An exposed phenylalanine marks this site on the IRS-type PTB domain of human Docking protein 2. It sits on a strand, flanked by a helix and arginine-rich loops.

Target: PHKEFAVTMRPTEASERCHLRGSYTLRAGESALELWGGPEPGTQLYDWPYRFLRRFGRDKVTFSFEAGRRCVSGEGNFEFETRQGNEIFLALEEAISAQKNAAPAT

Starting antibody Fv: VH: EVQLVESGAEVKKPGSSVKVSCKASGDTFEDYAYSWVRQAPGQGLEWMGGIDLEFDTTNYAQKFQGRVTITADESTSTAYMELSSLRSEDTAVYYCARLSSPLDSSGKRSYWMAVWGQGTTVTVSS VL: QSALTQPASVSGSLGQSVTISCTGSSSDVERPLPASWYQQHPGKAPNLMIYDTTRASGVSNRFSGSKSGNTASLTISGLQAEDEADYYCSSTTRSDRIVFGGGTKLTVL

In silico complex, binder last:
Amino acid sequence: PHKEFAVTMRPTEASERCHLRGSYTLRAGESALELWGGPEPGTQLYDWPYRFLRRFGRDKVTFSFEAGRRCVSGEGNFEFETRQGNEIFLALEEAISAQKNAAPAT
Amino acid sequence: EVQLVESGAEVKKPGSSVKVSCKASGDTFEDYAYSWVRQAPGQGLEWMGGIDLEFDTTNYAQKFQGRVTITADESTSTAYMELSSLRSEDTAVYYCARLSSPLDSSGKRSYWMAVWGQGTTVTVSS
Amino acid sequence: QSALTQPASVSGSLGQSVTISCTGSSSDVERPLPASWYQQHPGKAPNLMIYDTTRASGVSNRFSGSKSGNTASLTISGLQAEDEADYYCSSTTRSDRIVFGGGTKLTVL
């Protein structure tokens, strides 16, 4: 099962390049982190395959990751305001761990 | 399986440059990172730098900053290391290695050298 | 001035066990230390034995890795003549550079 989190985009060079402002839903998918928005059932705006992330992390009020050049968004830091940073981090930990168990690394 | 085949031995004069190639066989070249490690006679392993084709970054050991250039040609699946302003102390075997660098569940990457080339001997003498 | 410190040499008798330590500077490397271990026979390229605490594919279960604090350890049990080689630890610094320990010569008596 996937987890969904309400987040607010913080301005970075990458988010401004992508014209991302305001509130969105982050979803931890099986193989990718997904960004959803829109007024109707939600439009997937981006996905970031976990293997294309350089790193991710959180603190008390943020969740963030650095996308690599092969991401559709282009490379760079994406930072989100949220009080659910720990929950997002744990969802990614679980998804990445499940990926290693299901398919051979290499 | 992947194999790394390096270019042949070189004899160079001080002050010149050497460019060693490392051709990868097998899987997708551009999904990996590659490092260059040298070993002077009777000495330990010394990381020189590397190129991460997955994230399009290059990083060099401080000791070699300014003298080493690491590049790659995706069309030929070949990584290169060029060391300039050679000195007798640069006499060594130069290894290329392919790195494994999965994102771990803590959100960080660690690197280890899963596949090594056979080594290229570079001798710098007058 | 290596960020990773190994003993210069260790020795053990056939059939015994030996442990090689690799200690990192806490300012340069993570804790627990996520080291990889390489075996090198004379005239040959290094060969990956352990990454973090996991054996690489095809490596005998006589080789094991562990870590505690800023120290990683390679243990070789049931020593055989072929285990006589140089052993290197390696890790990634906080600045994403790779470092090697100075190497340990294992002599099998």

Antibody residues are labelled HC (heavy chain) or LC (light chain) and numbered sequentially along each chain. Every structure and binding outcome here is computed, not measured.

At the start, HC L103 rests against that phenylalanine, target F56, while HC F55 nestles among target F52, L53, R54 and G68. HC D31 and E54 form salt bridges with target R70.

## Design 1

What happens with HC F55Y, L103V and D104W? The design ranks far lower than the start. The mutations add a hydroxyl to a packed ring, shorten the leucine against target F56 and I96, and put bulk beside it. No reliable pose emerges, so the cause is uncertain.

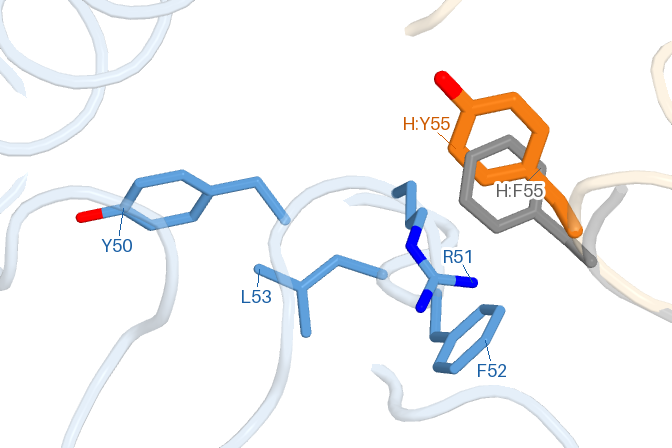
HC F55Y near target Y50 to L53, with the old binder overlaid on the new pose (old side chain gray, new orange, target blue). Throughout, dashed lines are the polar contacts of just the one model drawn; a bond that most other predictions lack is treated as absent in the text.

## Design 2

How do HC Y32T and F55W fare? They bring a large predicted loss. HC Y32 has no stable target contact to lose, so tryptophan may crowd the space that HC F55 fills, though the new pose is too uncertain to tell.

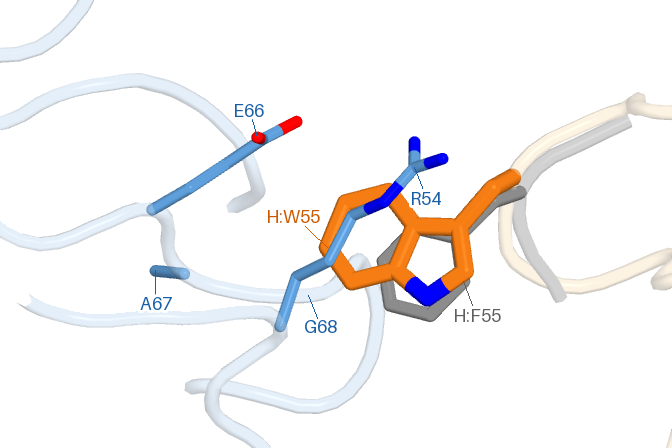
HC F55W near target R54, E66 and G68, with the old binder overlaid on the new pose.

## Design 3

What about two glutamates in CDR-H2, HC L53E and D56E? This design badly underperforms in silico and has no dependable placement. Originally, HC L53 hydrogen-bonds through its backbone to target R69, and HC D56 has no lasting partner. Nearby arginines apparently do not make every acid welcome.

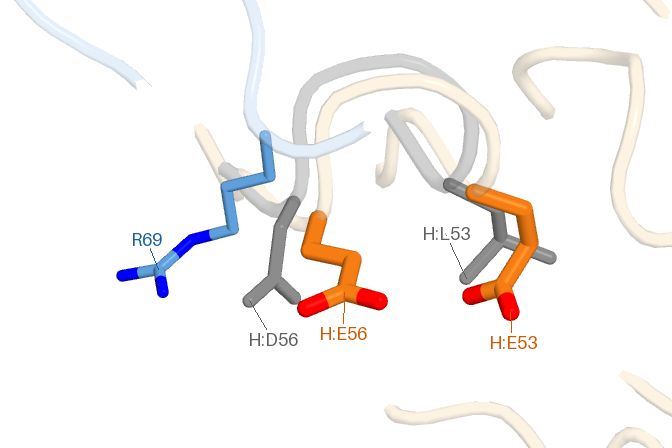
HC L53E and D56E beside target R69.

## Design 4

What follows from HC P102E and R109L in CDR-H3? The pair is predicted to bind better and becomes the working design. The glutamate forms a salt bridge with target K100, where proline makes no steady contact. The leucine still lies against target R54 but gives up arginine's hydrogen bonds to the backbone of target R51 and L53. Replacing the proline may outweigh that sacrifice.

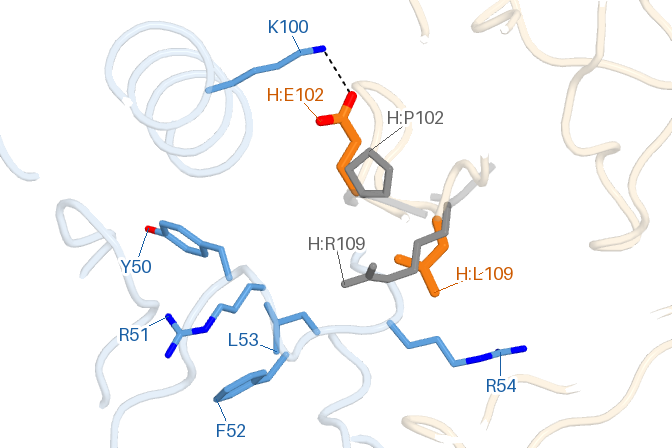
HC P102E and R109L with target R51, L53, R54 and K100.

## Design 5

Where do HC D31G and L109Y lead? They make a poorer predicted binder than design 4. Tyrosine keeps the contact with target R54, but glycine forfeits the salt bridge to target R70. Although HC E54 gains contacts, HC G107 loses its backbone hydrogen bond to target F56, and HC L103 and S105 lose some packing. The damage may therefore span both loops.

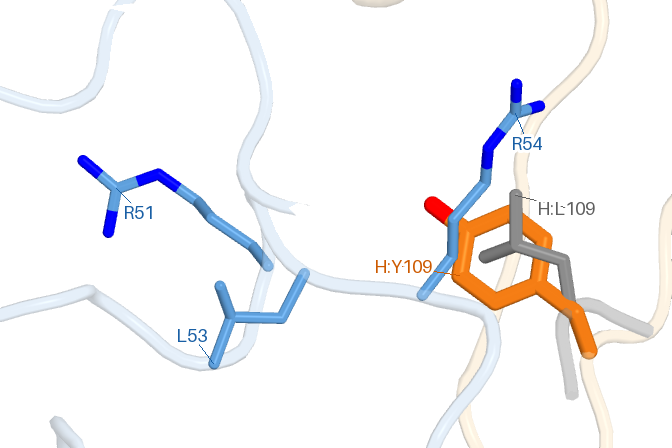
HC L109Y near target R51, L53 and R54.

## Design 6

How does the working design respond to HC S105Y and L109E? It is predicted to bind far worse, with no trustworthy pose. The serine lies against target E93 and the leucine against target R54 beforehand, so either added bulk or added charge could be responsible.

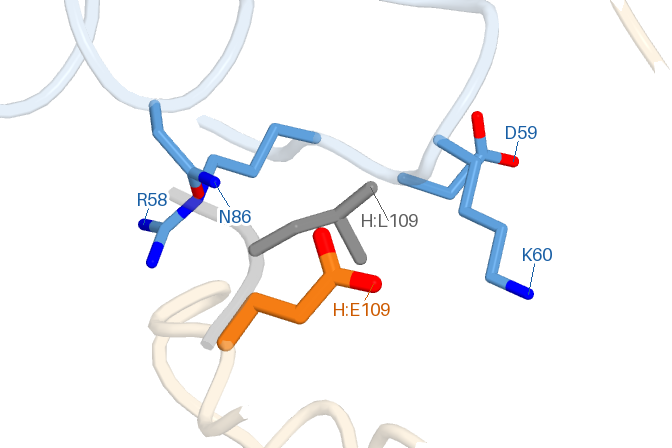
HC L109E near target R58, D59 and K60, with the old binder overlaid on the new pose.

## Design 7

What comes of HC F55Y and L109Q with LC D96Y? The predicted loss is large. The mutations alter two side chains touching target R54 and remove the LC acid that pairs with target R55. The resulting complex is too uncertain to separate these effects.

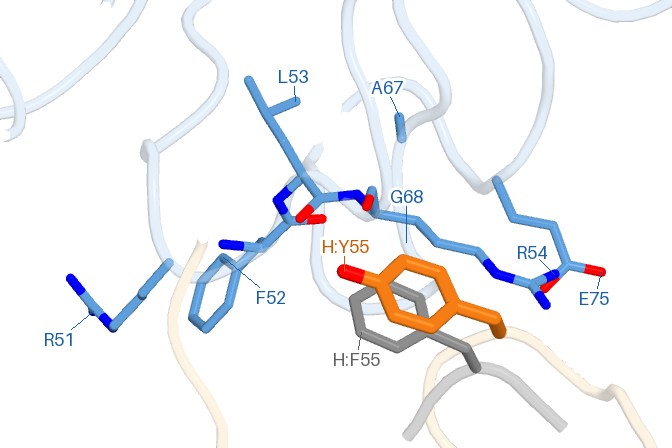
HC F55Y among target F52, L53, R54, G68 and E75.

## Design 8

Do HC D31Y and K108D change the ranking? They leave it about level, and design 4 stays. Tyrosine trades the salt bridge with target R70 for packing against target R69 and R70, while the new aspartate pairs with target R55, which lysine only grazes. These changes may offset each other.

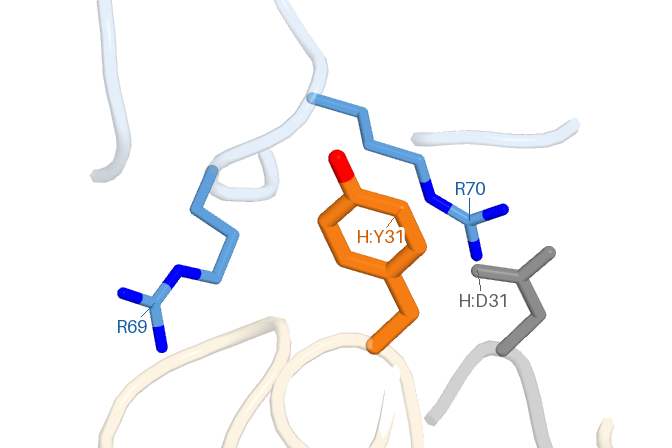
HC D31Y beside target R69 and R70.

## Design 9

How do HC F55W and S105I combine with LC T54E? They rank far lower, and the pose is unreliable. LC T54 has no settled target contact, so suspicion falls on the larger ring near target F52 and G68, or on the branched hydrophobe beside target E93.

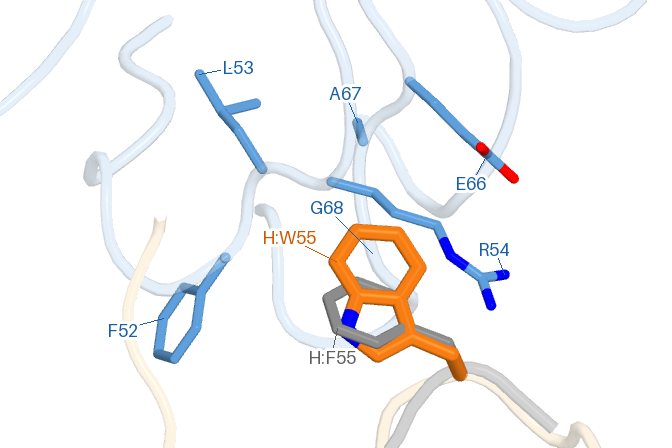
HC F55W among target F52, L53, R54 and G68.

## Design 10

What is the effect of HC E102V and L109R? The result far outperforms design 4 in silico and becomes the working design. Arginine again donates hydrogen bonds to the backbone of target R51 and L53, and HC L103 reaches target Y50. Valine gives up the salt bridge to target K100.

This sequence differs from the start only by HC P102V, which isolates a predicted gain from that mutation. Valine has no steady contact to explain it, so removing proline may let the loop settle more favorably.

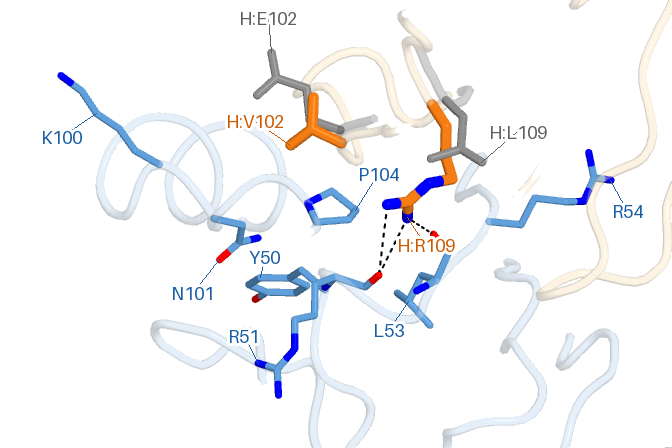
HC E102V and L109R with target R51, L53, R54 and K100.

## Design 11

Where do HC Y32M and S105Y land? They rank about even with design 10, which is kept. Methionine picks up contacts with target R69 and R70, and tyrosine leans on target E93 as serine does. This tolerance points toward HC L109E as the trouble in design 6, although the backgrounds differ.

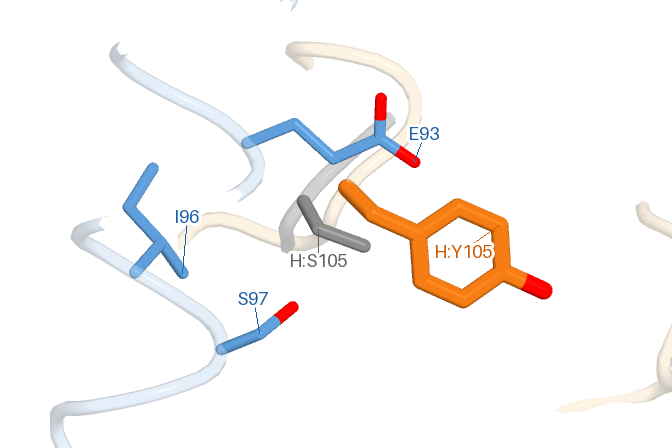
HC S105Y beside target E93, I96 and S97.

## Design 12

What do HC S100E and S105T bring? Predicted binding is essentially unchanged, and neither is carried forward. Threonine extends serine's packing from target E93 to I96, while HC position 100 still has no regular partner. Extra contact does not guarantee a higher rank.

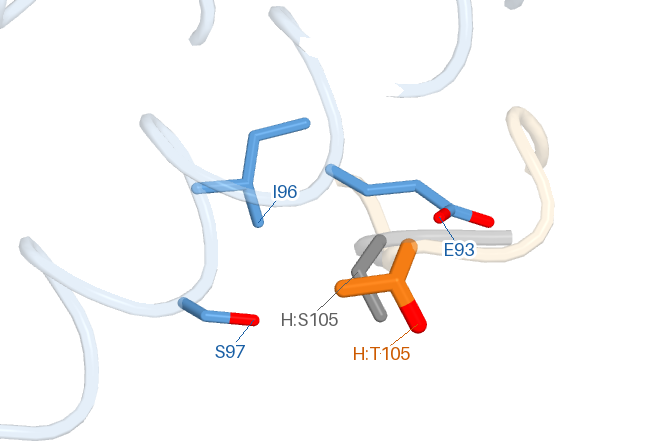
HC S105T beside target E93, I96 and S97.

## Design 13

How do HC G107W and K108A compare with the working design? They make a much poorer predicted binder, with no convincing pose. The lysine only brushes target R54, whereas the glycine bonds backbone to backbone with target F56. A bulky tryptophan plausibly blocks that close approach.

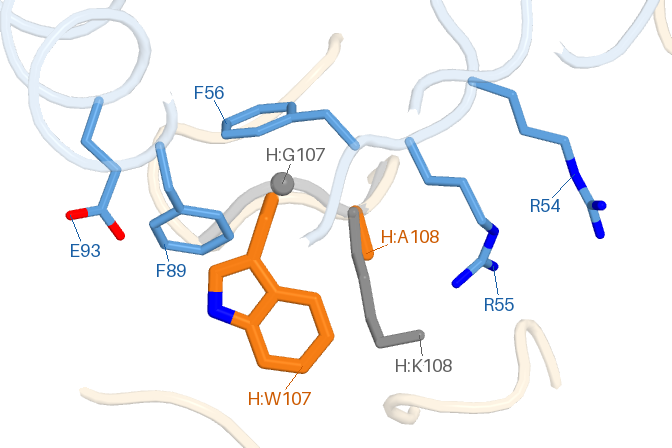
HC G107W and K108A near target R54, R55, F56 and F89.

## Design 14

What results from HC E54D, V102E and D104L? The design ranks higher and replaces design 10. The shorter acid keeps its salt bridge to target R70, and leucine, like the aspartate before it, only skims target F56 and I96. Glutamate restores the bridge to target K100, a plausible source of the predicted gain, though no mutation is isolated.

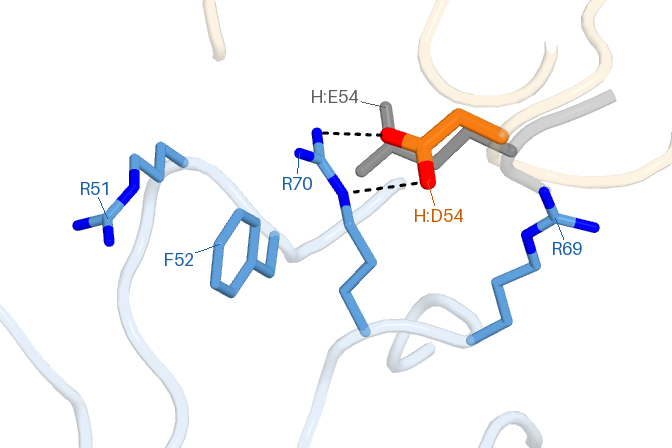
HC E54D near target R51, F52, R69 and R70.

## What the predictions favor

Design 14 is the best overall and ranks far above the start, carrying HC E54D, P102E and D104L.

Final Fv: VH: EVQLVESGAEVKKPGSSVKVSCKASGDTFEDYAYSWVRQAPGQGLEWMGGIDLDFDTTNYAQKFQGRVTITADESTSTAYMELSSLRSEDTAVYYCARLSSELLSSGKRSYWMAVWGQGTTVTVSS VL: QSALTQPASVSGSLGQSVTISCTGSSSDVERPLPASWYQQHPGKAPNLMIYDTTRASGVSNRFSGSKSGNTASLTISGLQAEDEADYYCSSTTRSDRIVFGGGTKLTVL

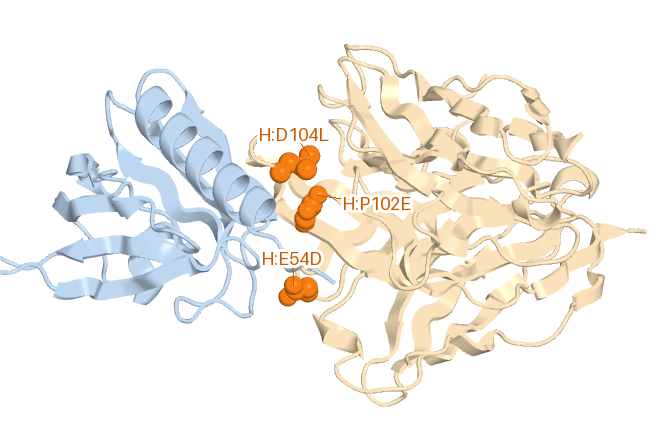
The final complex, with the target pale blue, the binder pale orange and side chains that differ from the start as orange spheres.

The predictions favor a hydrophobic center, with HC F55 against target F52, L53, R54 and G68, and HC L103 against target Y50, L53, F56 and I96. Beside it, glycine at HC 107 and arginine at HC 109 hydrogen-bond to the target's backbone. Acids suit the rim, where HC D31 and D54 meet target R70, and HC E102 and LC D52 meet target K100. HC 102 appears to prefer valine or glutamate to proline, and HC 105 can accept serine, threonine or tyrosine.

The changes to avoid, each seen only alongside other mutations, are tyrosine or tryptophan at HC 55, bulk at HC 107, glycine at HC 31, and glutamate at HC 53 or HC 109.